Biochemist: A histidine sits within this site on the EIIA 2 protein of the bacterial phosphoenolpyruvate-dependent sugar phosphotransferase system.

The target is: MDANVFSKANILFDHDSQTQEEAFHAIAEHVNKLGYADSVDSFFTGLMNREKETTTGFKNGIAIPHSNDASVKRPGLFVIKFDHQIEWNALDKKPVQVAIALSIPQEGSKEHLRLLSKIARKLMDEDFTKIILENDDPDILAQAINEI

The starting minibinder is: SESEEERIERLFEILFILAQLAEDFSDEFIVEAFKELVPEDSPPDFDEDYLRRELKRIKEEFKEFIKQ

Structure prediction before any mutation:
Amino acid sequence: MDANVFSKANILFDHDSQTQEEAFHAIAEHVNKLGYADSVDSFFTGLMNREKETTTGFKNGIAIPHSNDASVKRPGLFVIKFDHQIEWNALDKKPVQVAIALSIPQEGSKEHLRLLSKIARKLMDEDFTKIILENDDPDILAQAINEI
Amino acid sequence: SESEEERIERLFEILFILAQLAEDFSDEFIVEAFKELVPEDSPPDFDEDYLRRELKRIKEEFKEFIKQ
Repeated sequence: MDANVFSKANILFDHDSQTQEEAFHAIAEHVNKLGYADSVDSFFTGLMNREKETTTGFKNGIAIPHSNDASVKRPGLFVIKFDHQIEWNALDKKPVQVAIALSIPQEGSKEHLRLLSKIARKLMDEDFTKIILENDDPDILAQAINEI
Repeated sequence: SESEEERIERLFEILFILAQLAEDFSDEFIVEAFKELVPEDSPPDFDEDYLRRELKRIKEEFKEFIKQ
């Protein structure tokens, strides 16, 4: 995977968040700190607004929060491992332990869409999702993401 | 190994996830990107018109889900 889209620095171990809103704020702070979006409040609001349309809680403790907010500077993939199980109104009604978050520029390219397609395919790969769920070693997590 | 029926279900779930991630892209672009993921041994009726109809159905089902 392109190092500008994902690097080990994009992995966040979130020890404090207990609610979805707290998780969104922690994600937005991390995304902004790394320079993928130029406004914490704007990216946070984008995550909240996207969630109002439909849940981003997928299955088996995984959520895919994402935003194409105007503050997004470049496409990014982020892995957030939560210490707490977080209610997310997921499709399988189970709480979330891991978020795979995405910053998505409003002006998409064919290359950007191909990346989203590969991510979608990997989310259906049980070996991949098992690695993401069961490992807390950032080197193992980064290796799995880089194989997308 | 995966049965053809299970593979088809997996492909539609991938289309579902892609539709979530690429909401701002046109249906035409989403279908084009999705077809690059479809294995060469997939059913021959996975043409562009069929996939565009499925994509519209998926989006309508989501709208109904959020009204509950």

What surrounds that histidine?

Structural biologist: Target H66 lies in a loop, near hydrophobic I64, L116 and I119 and charged R50. All structures and binding changes here are computed, with no measurement to confirm them. Each variant carries binder swaps and is compared with the parent, the best design so far.

Biochemist: How does L21→W + A22→Y fare?

Structural biologist: It is strongly disfavored by the calculation. Binder L21, on helix 1, nestles among target I64, H66, L102, L116 and I119, while loop residue A22 grazes target L113 and L116. The variant has no reliable pose; the added rings may crowd this patch.

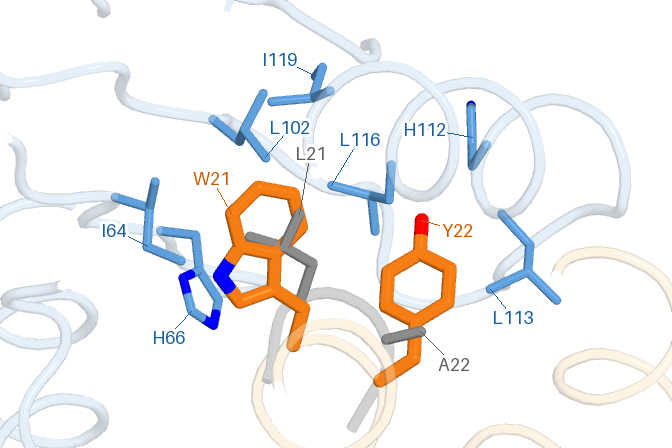
L21→W + A22→Y near target I64, H66 and L116, with old side chains gray, new ones orange and target residues blue. These views use one predicted model apiece and draw its polar contacts as dashes; the text counts only contacts that most of the models share.

Biochemist: And L21→F + E36→M?

Structural biologist: Inferior by the score, with an uncertain pose. Besides altering the leucine, it removes the charge that pairs binder E36, on helix 2, with target R114.

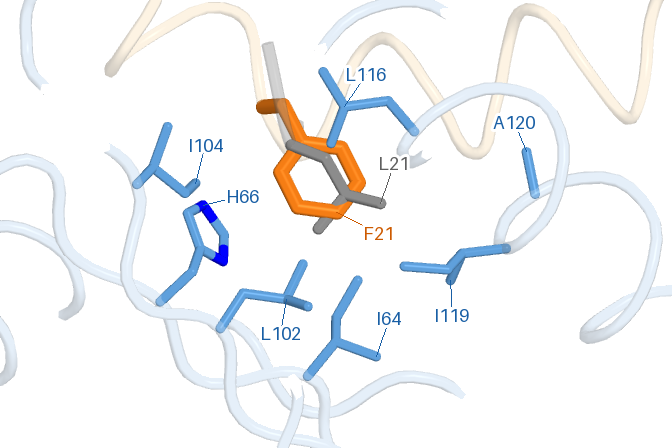
L21→F beside target I64, H66 and L116.

Biochemist: What about L21→F alone?

Structural biologist: The calculation strongly disfavors it and gives no dependable placement. A rigid ring probably fits badly where leucine sits. The contacts don't explain why including E36→M softens the loss.

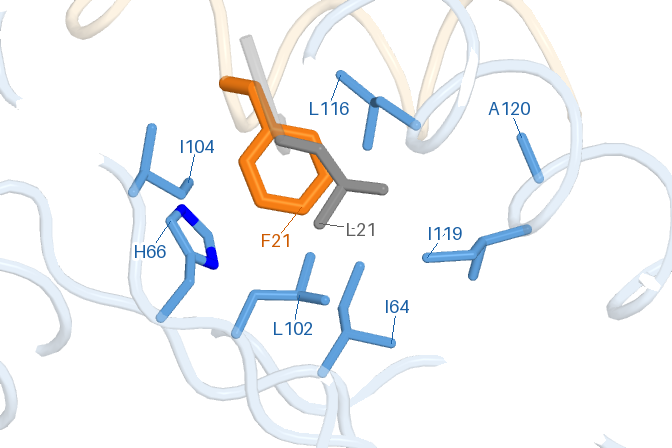
L21→F among target L102, I119 and A120.

Biochemist: What does E13→D + L21→I do?

Structural biologist: It is inferior by the score, and its pose is unresolved. On helix 1, the shorter aspartate might miss E13's salt bridge to target K59 and its contact with target M124. Isoleucine keeps leucine's size but branches nearer the backbone. Either could matter.

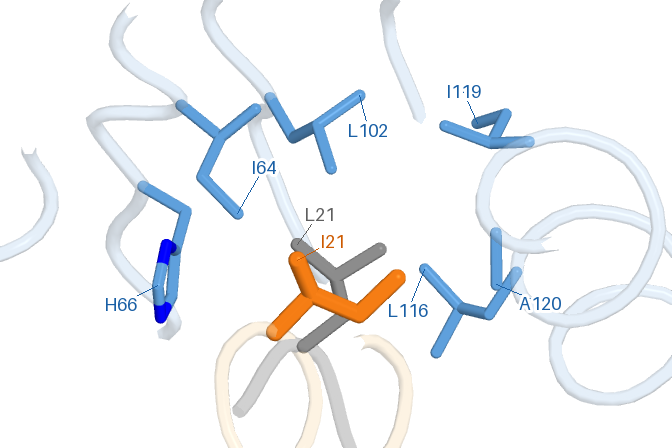
L21→I near target I64, L102 and L116.

Biochemist: How about I17→F + F65→A?

Structural biologist: The calculation disfavors the pair, leaving no trustworthy pose. Binder I17, on helix 1, rests against target F58, A120, L123 and M124, where a ring may be too bulky. Binder F65, on helix 3, only brushes target T55 and K93, but its loss could contribute.

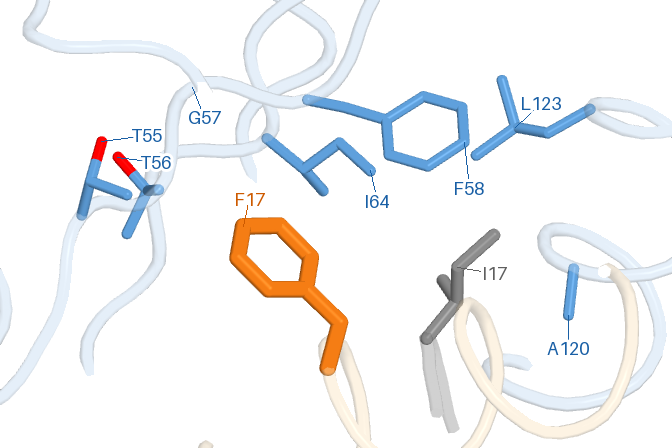
I17→F beside target F58, A120 and L123.

Biochemist: And E13→Y + A22→I?

Structural biologist: Far inferior by the score, with no convincing placement. Tyrosine cannot form the salt bridge to target K59, and isoleucine may need more room than alanine has beside target L113 and L116.

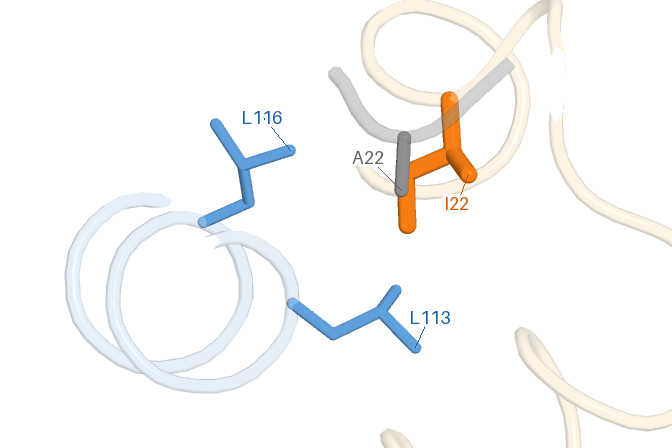
A22→I next to target L113 and L116.

Biochemist: What happens with D24→E + E36→R?

Structural biologist: The pair is heavily disfavored by the calculation, and the pose is unclear. Lengthening binder loop residue D24 could upset its hydrogen bond to target N68, while arginine puts a like charge where E36 attracts target R114.

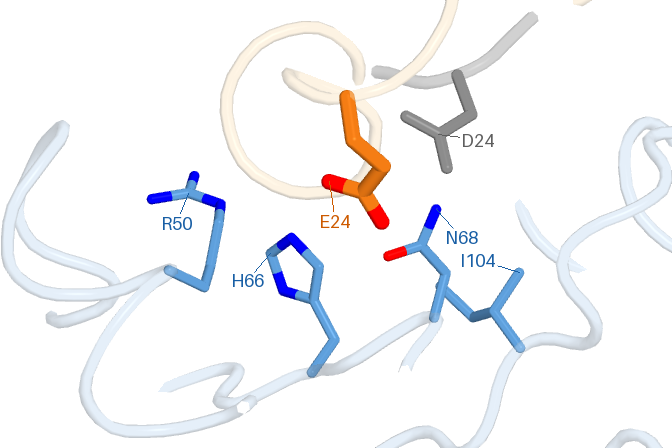
D24→E near target R50, H66 and N68.

Biochemist: And A33→E?

Structural biologist: By the score it is far inferior. Binder A33, on helix 2, lies against target L113. A larger, charged group may be hard to seat there, though without a reliable pose that is conjecture.

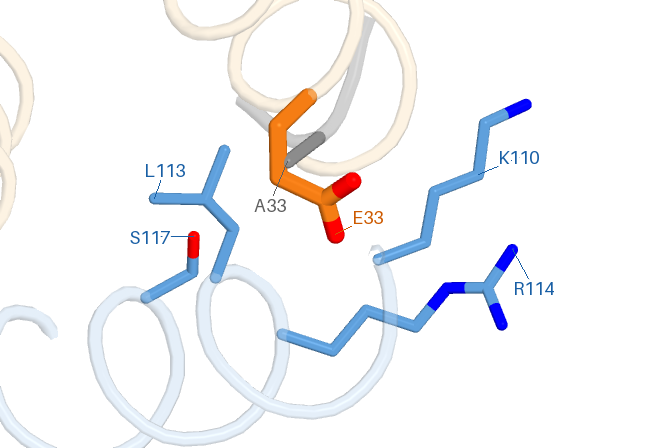
A33→E beside target L113, R114 and S117.

Biochemist: What of F16→V + D24→T?

Structural biologist: Strongly disfavored by the calculation, with no settled pose. Valine may fall short of target L91, which binder F16 reaches from helix 1, and threonine may not reproduce aspartate's bond to target N68.

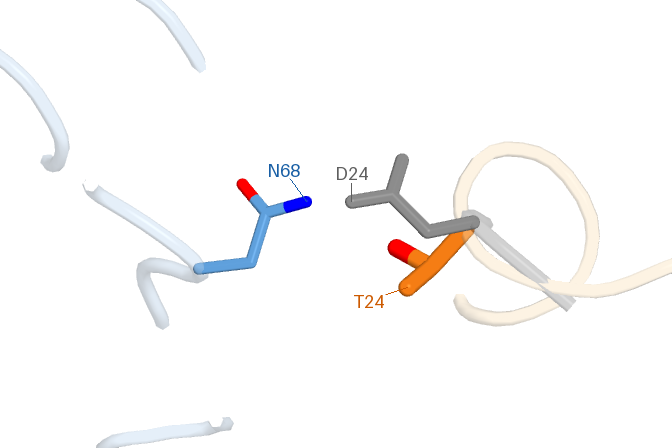
D24→T near target N68, with the variant laid onto the parent's pose.

Biochemist: How does I14→D + I66→Y compare?

Structural biologist: It is inferior by the score, and its placement is doubtful. Binder I14, on helix 1, covers target A120, R121 and M124, where burying a carboxylate could be costly. Binder I66, on helix 3, meets target E53 and T54; tyrosine's own effect is unknown.

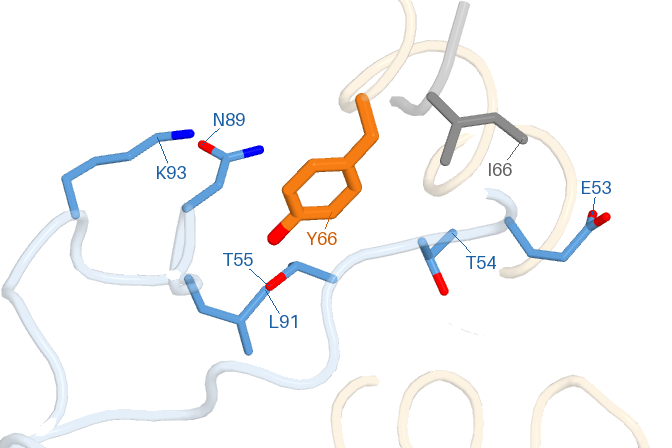
I66→Y near target E53, T54 and T55.

Biochemist: And I14→N + E32→P?

Structural biologist: The calculation strongly disfavors it and finds no credible pose. Position 14 again loses its hydrophobic side chain. Proline removes binder E32's salt bridge to target K110 and may distort helix 2.

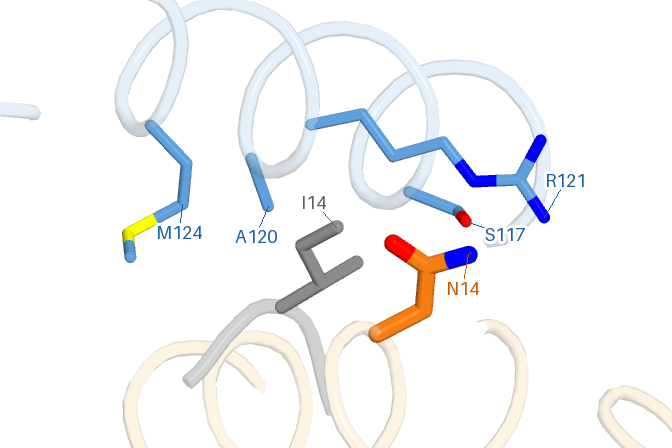
I14→N beside target A120, R121 and M124.

Biochemist: What about A33→E + I66→H?

Structural biologist: Favored by the calculation, so this becomes the parent. Binder E33 keeps contact with target L113, reaches R114 and hydrogen-bonds to S117. Binder H66 still touches target E53 and T54 and adds a hydrogen bond to the K52 backbone. Binder E32 and E36 lose their salt bridges. Since A33→E alone scores so poorly, the histidine seems to make the difference, perhaps by steadying a pose that accommodates glutamate.

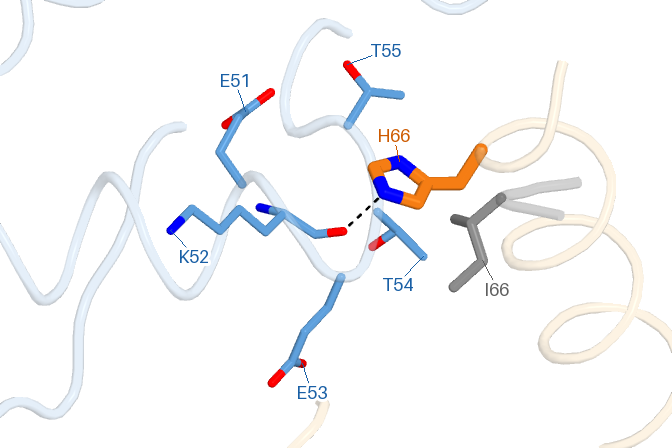
I66→H near target K52, E53 and T54.

Biochemist: And R10→Q + F65→Y?

Structural biologist: Inferior by the score. Binder Y65 keeps the contacts that F65 now makes with target L91 and K93, and hydrogen-bonds to the L91 backbone. On helix 1, however, Q10 gives up R10's contact with target M124, and binder I14 slips off target A120 and M124. Those losses may outweigh the new bond.

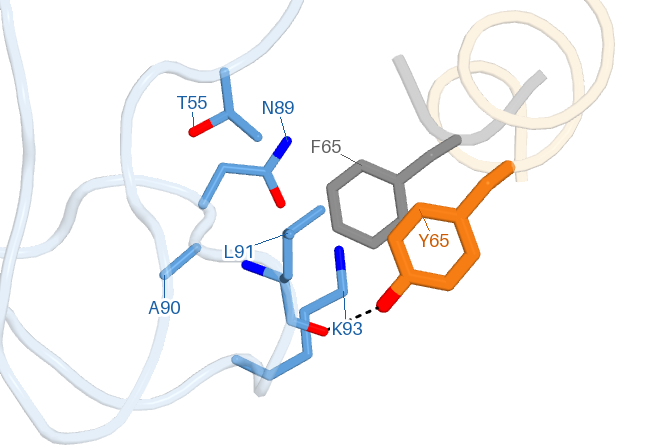
F65→Y beside target L91 and K93.

Biochemist: What does F65→H do?

Structural biologist: The calculation favors it, and it is carried forward. Histidine retains target L91 and K93, adds T55, and hydrogen-bonds to N89 and the backbone of N89 and A90. A ring with polar nitrogens appears to suit this loop's exposed backbone. Elsewhere, binder Q20 bonds to the target G57 backbone, binder F25 reaches target L116 and binder E32 regains its salt bridge, though binder I14 leaves target A120.

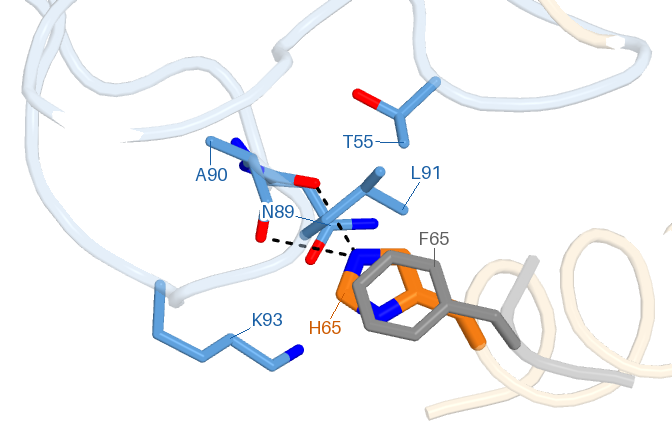
F65→H among target T55, N89, A90 and L91.

Biochemist: How does E23→P + E36→S fare?

Structural biologist: It is far inferior by the score. In the binder loop, proline still touches target R50 but loses E23's salt bridge to it. Serine drops the bridge to target R114, which E36 has recovered in this parent. Binder H65 also loses a hydrogen bond to target N89. Relief from like-charged target E53 and a new contact between binder L18 and target A120 apparently cannot compensate.

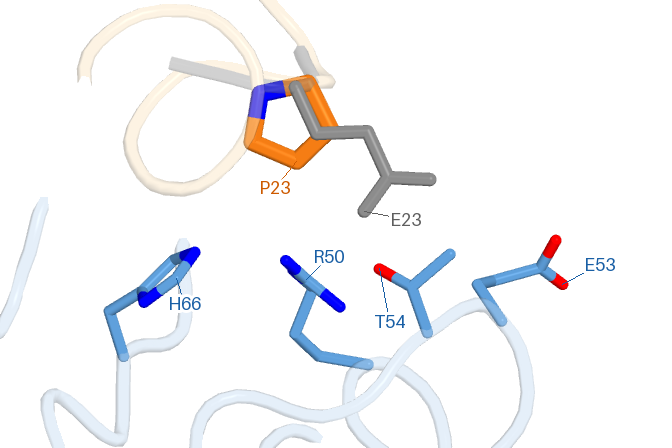
E23→P near target R50, E53 and H66.

Biochemist: And E13→G + L37→I?

Structural biologist: Superior by the score, making it the new parent. Glycine all but gives up target M124, the only contact E13 has left. On helix 2, isoleucine meets target S117 and R121 just as leucine does. Binder I14 regains target A120, which may help, but neither swap can be credited individually.

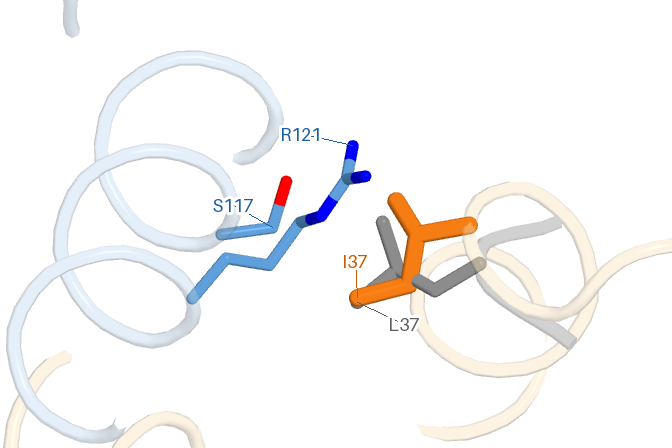
L37→I beside target S117 and R121.

Biochemist: What about E23→P alone?

Structural biologist: It is disfavored by the calculation. Proline stays against target R50 but forfeits both the salt bridge and the hydrogen bond that E23 now makes to target H66. The carboxylate thus seems useful in its own right.

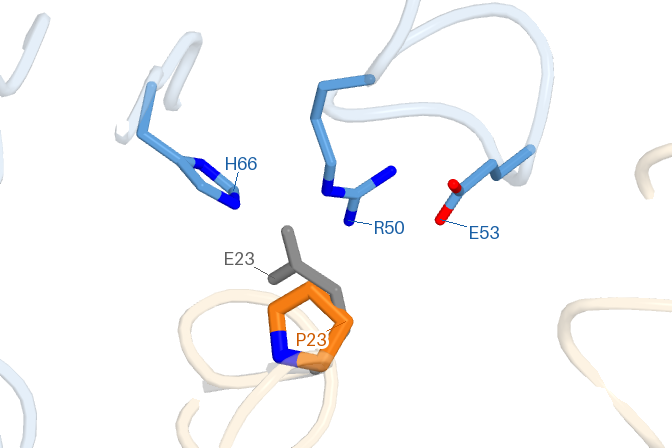
E23→P beside target R50 and H66.

Biochemist: And F25→A?

Structural biologist: The score rates it far inferior. Binder F25 lies against target G108 and L113, whereas alanine scarcely reaches L113. Hydrogen bonds also vanish from binder Q20, E23 and E33 to target G57, H66 and S117, respectively, suggesting that the ring positions much of the interface.

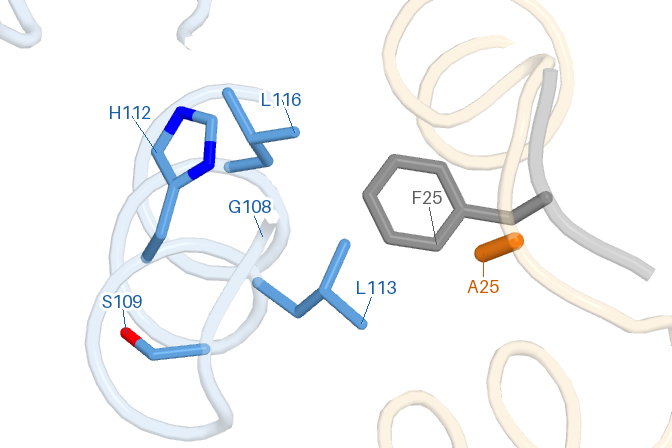
F25→A near target G108 and L113.

Biochemist: Which design is best overall?

Structural biologist: The one carrying E13→G + A33→E + L37→I + F65→H + I66→H. It is far superior to the start by the score, with a confidently predicted interface.

Its sequence is: SESEEERIERLFGILFILAQLAEDFSDEFIVEEFKEIVPEDSPPDFDEDYLRRELKRIKEEFKEHHKQ

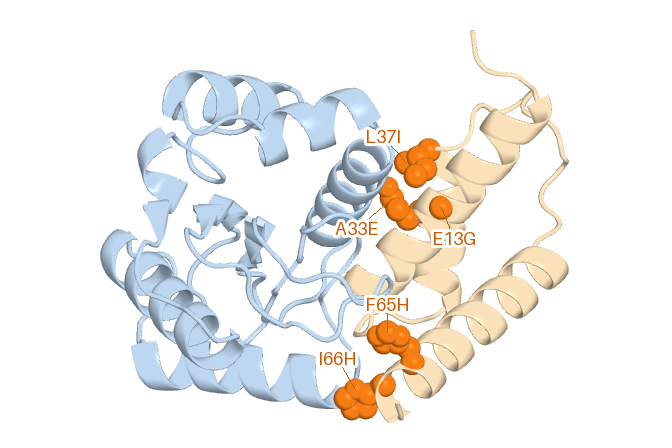
The final complex, with the target pale blue, the binder pale orange and side chains that differ from the start as orange spheres.

Biochemist: So what does this target want from a binder?

Structural biologist: The predictions favor a hydrophobic helix face, with binder I14, I17, L18 and L21 along the target helix from L116 to M124, and leucine specifically at 21. Binder F16 and F62 cover target L91, and the F25 ring rests on target L113.

Around that core, they favor polar partners: binder Q20 for the target backbone, E23 for target R50 and H66, and D24 for target N68. Histidines at binder 65 and 66 bond to the backbone of the target's loops and helix edge. Binder E33 suits target R114 and S117, but is favored only alongside binder H66.

They argue against a ring at 21, alanine at 25 and proline at 23. Polar residues at 14 and extra bulk at 17 or 22 also look unpromising, though that evidence comes only from paired swaps.